# Fitting a minibinder to a charged helical face of glutamyl-tRNA amidotransferase

A helical surface crowded with arginine, lysine and glutamate is an awkward thing to bind. Its charges are already well solvated, and its nonpolar side chains lie among them, so a partner must cover the greasy parts without stranding a charge. Here the surface belongs to glutamyl-tRNA amidotransferase from Candidatus Komeilibacteria, possibly a single domain of it, and the partner is a 90-residue minibinder.

Target: MQLIHRIEQDLLVSLKAREQERIGALRMLKNALKNFAIEKRTPMESLTDEQVVSIVRQEVKRRKESMFAFESGGRLDLVARERAELGILETYLPPALAADDLEAVIREVVAERKLSPPYQFGAVMGPVVKKIAGRADGTTVKAAVEAFIAKSA

Starting binder: GKKVGNYVIYVAKVKKKNKYLARIEKIDEETGDVAVARMMIPEKEVDNIDELFDDFLNAINVKEDEDIITKKEAKELLKEVVKEIKELKK

A model of the two together, with the target as the first chain:
Amino acid sequence: MQLIHRIEQDLLVSLKAREQERIGALRMLKNALKNFAIEKRTPMESLTDEQVVSIVRQEVKRRKESMFAFESGGRLDLVARERAELGILETYLPPALAADDLEAVIREVVAERKLSPPYQFGAVMGPVVKKIAGRADGTTVKAAVEAFIAKSA
Amino acid sequence: GKKVGNYVIYVAKVKKKNKYLARIEKIDEETGDVAVARMMIPEKEVDNIDELFDDFLNAINVKEDEDIITKKEAKELLKEVVKEIKELKK
Repeated sequence: MQLIHRIEQDLLVSLKAREQERIGALRMLKNALKNFAIEKRTPMESLTDEQVVSIVRQEVKRRKESMFAFESGGRLDLVARERAELGILETYLPPALAADDLEAVIREVVAERKLSPPYQFGAVMGPVVKKIAGRADGTTVKAAVEAFIAKSA
Repeated sequence: GKKVGNYVIYVAKVKKKNKYLARIEKIDEETGDVAVARMMIPEKEVDNIDELFDDFLNAINVKEDEDIITKKEAKELLKEVVKEIKELKK
């Protein structure tokens, strides 16, 4: 089932169950997806999983910023609320890669592209990011690629 | 949070930055439906309601369909958000 259809179904289920935190998170996500679809001049039903994951990551980032702001203001009740919504959004992201799996992806990229030491950061980083498809954040991927290059120098 | 009609607004200053986060909730107690909007407001823009108003509408409404909030309600809520921000500056 496409990710966009799963989100729609989950919102319907949440409304019937009156799960307020889930309703709020999914309504915000649906609104973001709809606005994106309008900007791309495409039906929302036609959004690819990659496009949906990209939007989910933006919403996750916004929730993390909100949590930081509310925590800084001593509003732990709102931090808990934002954290619950963050957890709901994260269920639509691919599973996070373990460190060993990330290194394995880097080795695959290097082998597939027939790269040799000394490795050029950009020649490794770009294909790795594409192959990861969002299963690790960019900072984590950058650090892993840098470590891989340093180990192989 | 501060209740304004059918809405609850929350405002917090982003630590070590010159901006504020606003969270606005509307709960339909009969259906259980929930609308939530979040908006980051730079301190320098707090008095520029016209600029904030368009960003606020985009944060809470869907562009094509079923507006969650009327323009009149949105303007009233934004004025209350600005008021709460100014209270935090004291």

All structures are computed, and every outcome comes from evaluating a modelled interface, with nothing measured. Each mutant is made from, and compared with, the best design so far, called the parent. Mutations are always in the binder.

## 1. R23->E, A37->L and N58->L

R23, on strand 3, lies against the target's F70 and R81 and forms salt bridges with E82 and E85. A37 grazes target M28, while N58, on helix 1, has no steady partner.

On this prediction, the mutations would make binding much weaker. No reliable pose emerges, so new contacts cannot be read. A glutamate facing E82 and E85 would plausibly turn attraction into repulsion, though either leucine could contribute.

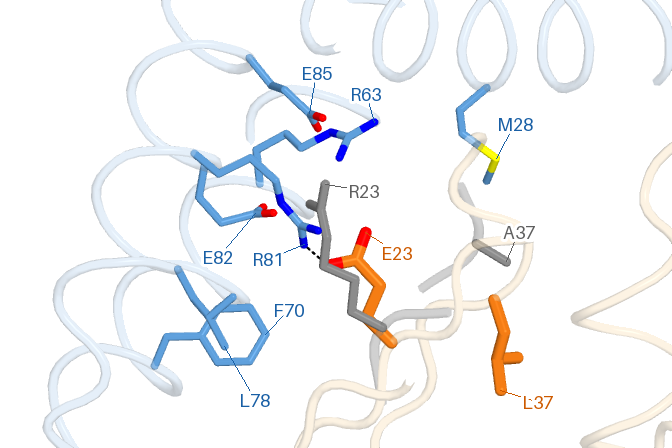
R23->E and A37->L near target M28, F70, E82 and E85, with old side chains in gray, new ones in orange and target residues in blue. Each close-up shows one of several predicted models, with close polar atoms joined by dashes; only those that persist from model to model count as bonds in the text.

## 2. E25->I, E30->D and K63->Y

E25 pairs with target R81. In the binder's loops, E30 makes a backbone hydrogen bond with target R18, and K63 rests on target N35.

Taken together, these mutations appear to disfavor binding strongly, and the model cannot place the binder with confidence. Isoleucine cannot keep the salt bridge to R81, which is one possible cause among the changes.

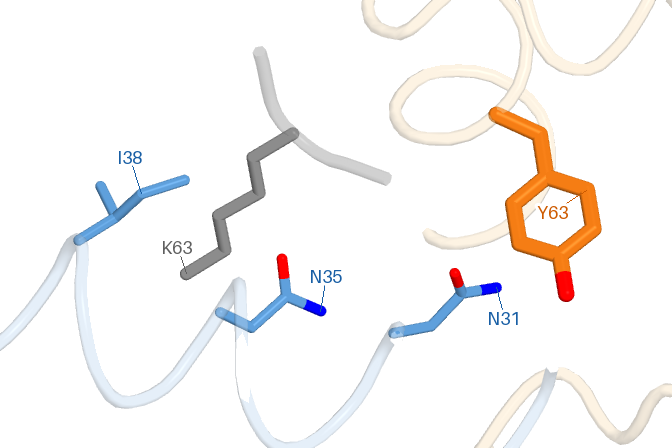
K63->Y beside target N31, N35 and I38, with the mutant laid onto the parent's pose.

## 3. A12->D, R23->A and N58->D

A12, on strand 2, sits against target F70, the ring that R23 also covers while reaching E82 and E85. N58 has no regular contact.

Predicted affinity falls sharply, with no trustworthy pose. Alanine would give up the arginine's salt bridges, and aspartate at 12 would put a charge against an aromatic face. Either could be costly.

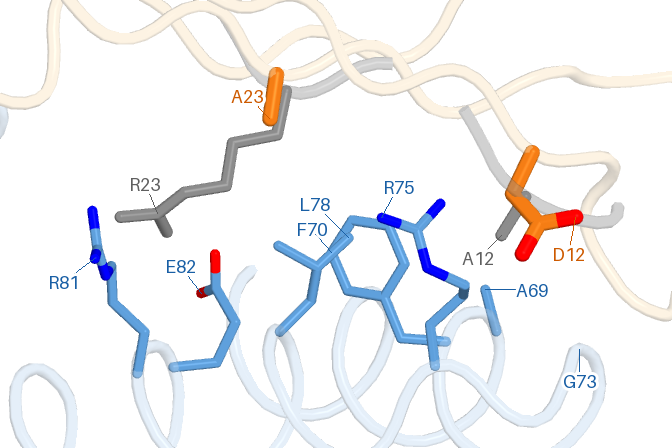
R23->A and A12->D with target A69, F70, R81 and E82.

## 4. K15->E and R23->Q

K15 leans on target S72 from a loop, and R23 spans F70 and the acidic pair E82 and E85.

Computed binding is far down against the parent, and the docking is again uncertain. Glutamine is long and polar but neutral, which suggests that the charge at 23 matters, although the reversal at 15 confounds the comparison.

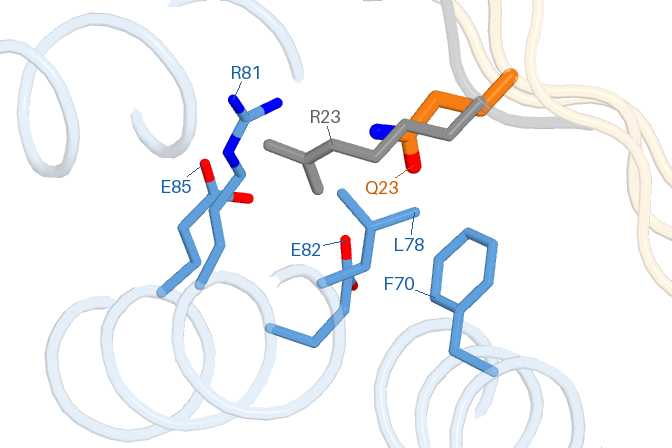
R23->Q among target F70, R81, E82 and E85.

## 5. E25->D

This mutation shortens the strand 3 acid that pairs with target R81.

On this prediction, it would leave binding about the same, so the parent stays. D25 keeps the salt bridge, suggesting some tolerance in reach. Elsewhere, binder T31 picks up target Q20 and A12 picks up A69, while E30 lets go of R18 and D33 of L15 and R27. These shifts may roughly cancel.

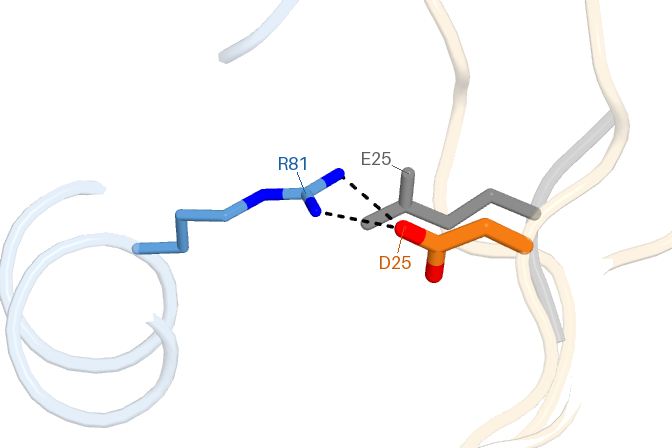
E25->D next to target R81.

## 6. A12->L and E25->R

A12 offers target F70 just a methyl group, and E25 offers R81 a countercharge.

Together, the mutations appear to work heavily against modelled binding, and no dependable pose results. Arginine at 25 would confront R81 with its own charge. Leucine might also fit poorly beside F70, but its effect is not isolated.

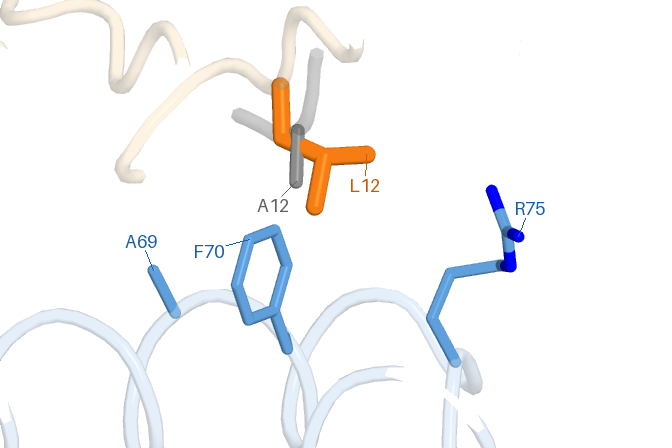
A12->L beside target A69, F70 and R75.

## 7. R23->Q and E30->R

R23 ties strand 3 to target F70, E82 and E85, while E30 meets R18 through a backbone hydrogen bond.

Predicted affinity worsens, and the binder's placement is unresolved. Every mutant so far that replaces R23 has lacked a convincing pose, which implicates the arginine, although each carries other mutations too.

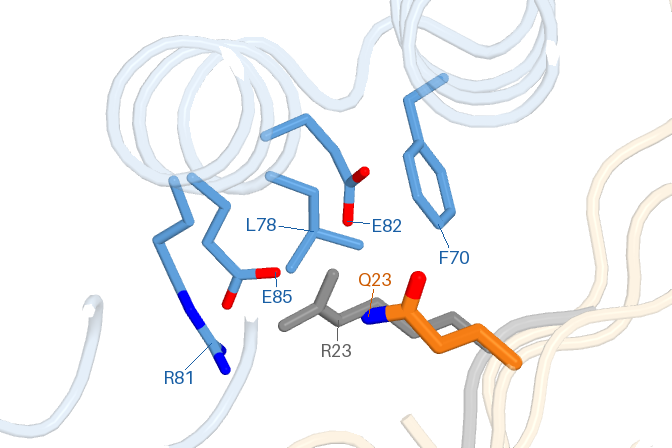
R23->Q with target F70, L78, R81, E82 and E85.

## 8. G1->N, E30->R and N61->D

G1 brushes target R75, E30 has its backbone hydrogen bond with R18, and N61 has no consistent partner.

Computed binding is essentially flat, and the parent is retained. N1 still only brushes R75, and D61 takes over the contact with target N31 from binder V62. R30 keeps the backbone bond, which need not depend on its side chain. This tolerance points to R23->Q as the likelier cause in mutant 7.

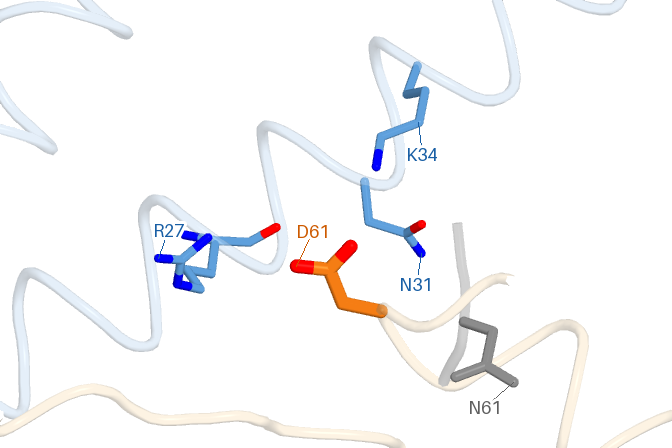
N61->D near target R27, N31 and K34.

## 9. T31->I

T31, on strand 4, makes a backbone hydrogen bond with target R18.

On this prediction, T31->I would make binding much stronger, and the mutant becomes the parent. I31 nestles against target R18, Q20 and I23. Isoleucine keeps the β-branching that suits a strand while replacing a hydroxyl with hydrocarbon, which probably complements I23 and the aliphatic stems of R18 and Q20. Next door, binder E30 trades its backbone bond with R18 for a salt bridge, which may help as well.

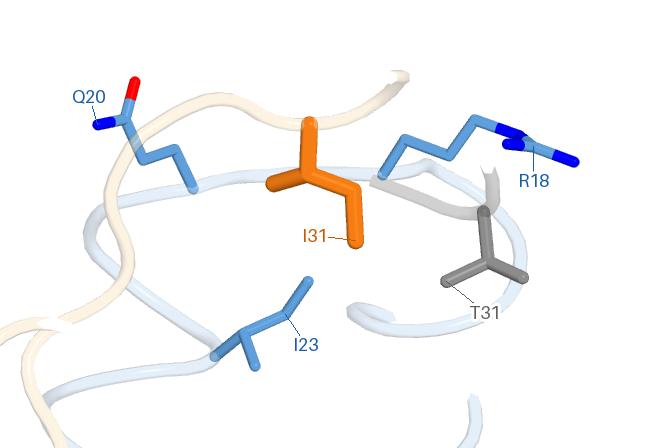
T31->I against target R18, Q20 and I23, with the old binder laid onto the new pose.

## 10. Y10->L, E25->V and V36->L

In the new parent, Y10 on strand 2 lies across target F70, R75 and L78. E25 pairs with R81, and V36 just reaches M28.

As a set, these mutations appear to disfavor predicted binding, so none is kept. L10 touches L78 and R81, V25 hardly meets R81, and L36 gains nothing on M28. Binder R23 now sits close to the like-charged R81. Losing the acid at 25 may leave that positive cluster uncompensated, which fits the tolerance of aspartate and the poor showing of mutants with isoleucine or arginine there.

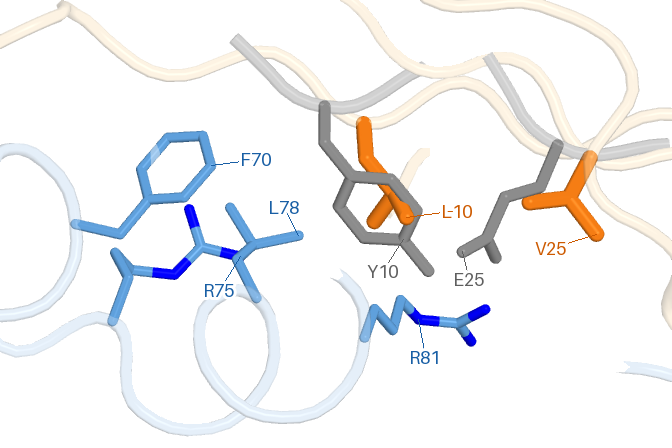
Y10->L and E25->V around target F70, R75, L78 and R81.

## 11. A12->Q and R38->L

A12 now contacts target A69 and F70. R38, on strand 4, lies along target R62 and R63, with its charge close to that of R63.

Predicted affinity improves, and both mutations carry forward. Q12 keeps the alanine's partners, while L38 rests on S66 and makes a backbone hydrogen bond with R62. Removing a cation from beside these arginines is a reasonable explanation, although binder R23 now comes near R63 and the glutamine's share is unknown.

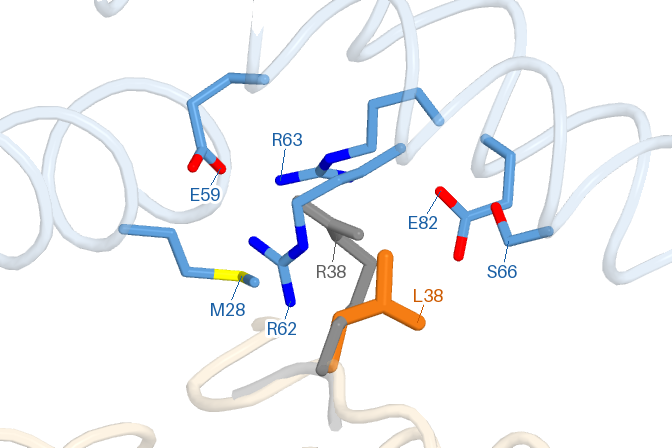
R38->L among target E59, R62, R63 and S66.

## 12. E66->P

Binder E66 sits in a loop with no lasting contact to the target.

Computed binding is about level with the parent, which stays in place. P66 makes no steady contact either. Proline restricts the backbone, but this loop seems to accommodate it without consequence for the interface.

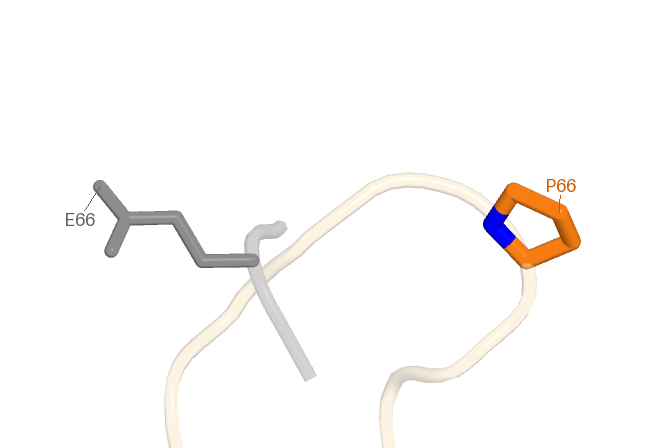
E66->P, with the old binder laid onto the new pose and no target residue close enough to draw.

## 13. A37->W and A59->Y

A37 only skims target M28, and A59, on helix 1, makes a backbone hydrogen bond with N31.

On this prediction, the pair would make binding much weaker. W37 scarcely reaches N31, and the backbone bond at 59 moves to N35. Further off, binder I31 and D33 lose target Q20, and V34 loses I23. The bulky rings probably shift the binder, loosening the patch around I31.

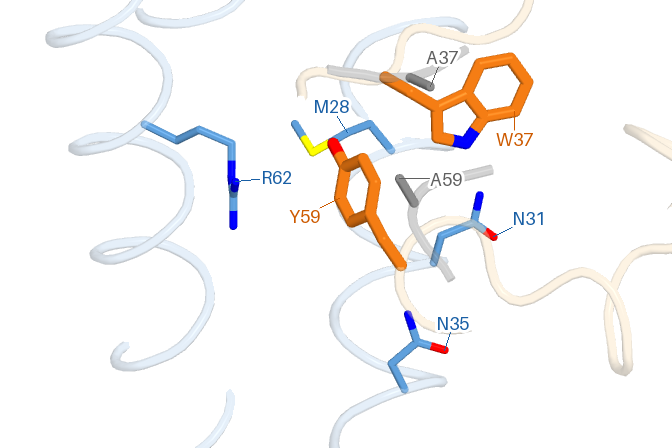
A59->Y and A37->W near target M28, N31, N35 and R62.

## 14. Y10->D, M40->F and I68->V

In this parent's model, Y10 covers target F70 and L78 and hydrogen-bonds to R81. M40, on strand 4, touches E65, and I68 glances off R27.

Taken together, the mutations appear to favor modelled binding, and all pass into the new parent. D10 forms a salt bridge with R75 while staying against L78. F40 spreads over R62, E65 and S66, binder K19 gains a salt bridge with E65, and V68 has no steady contact. Better charge pairing and broader packing could both contribute, but neither is isolated.

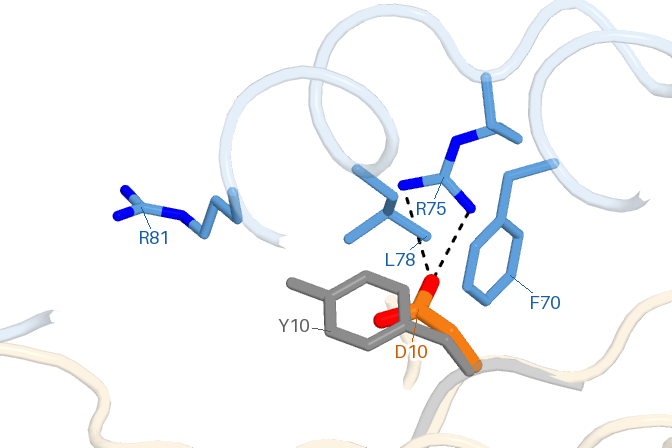
Y10->D with target F70, R75, L78 and R81.

## 15. D10->Y, L38->R and F40->Y

D10 pairs with target R75 and touches L78. L38 meets R62 and S66, and F40 covers R62, E65 and S66.

Predicted affinity drops steeply, so the parent stands. Y10 touches R75 and L78 without a salt bridge. R38 finds E59 and S66 but again crowds the like-charged R63. Y40 hydrogen-bonds to S66 in place of the broad packing, and binder K19 loses E65. The new polar bonds apparently fail to repay these losses, though the blame cannot be divided.

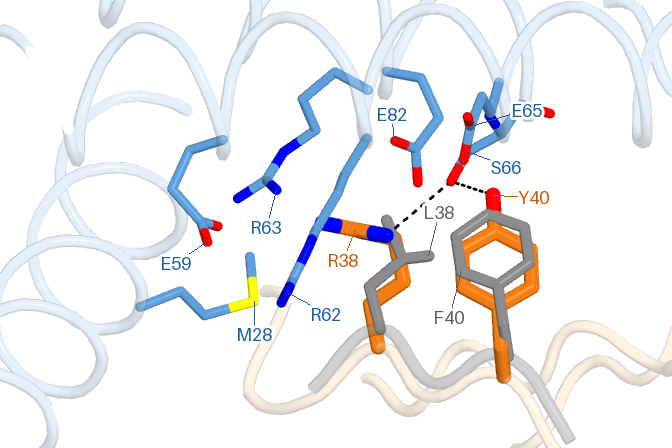
L38->R and F40->Y with target E59, R62, R63, E65 and S66.

## What this target wants

The best design is mutant 14, carrying Y10->D, A12->Q, T31->I, R38->L, M40->F and I68->V. Its interface is modelled with confidence, and it is predicted to bind far better than the starting binder.

Final binder: GKKVGNYVIDVQKVKKKNKYLARIEKIDEEIGDVAVALMFIPEKEVDNIDELFDDFLNAINVKEDEDVITKKEAKELLKEVVKEIKELKK

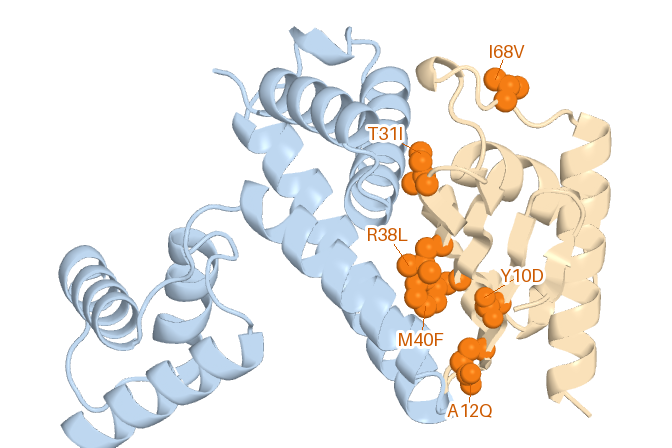
The final complex, with the target in pale blue, the binder in pale orange and side chains that differ from the start as orange spheres.

The predictions favor nonpolar side chains along binder strand 4. The clearest case is isoleucine at 31, against target R18, Q20 and I23, the only gain traced to a single mutation. Leucine at 38 and phenylalanine at 40 suit the stretch from target R62 to S66, though both arrive with other changes.

Around target F70, which binder Q12 and L21 cover, they favor matched charges: arginine at 23 for E82 and E85, an acid at 25 near R81, and probably aspartate at 10 for R75. Binder K19, E30, E64 and D65 add salt bridges to target E65, R18, K30 and R27, respectively, although position 30 tolerates arginine in the starting background.

The models argue against replacing R23, removing the acid at 25, restoring a cation at 38 beside target R63, or putting large aromatics at both 37 and 59. Each of these cautions rests on combined mutations and remains an inference from computed structures.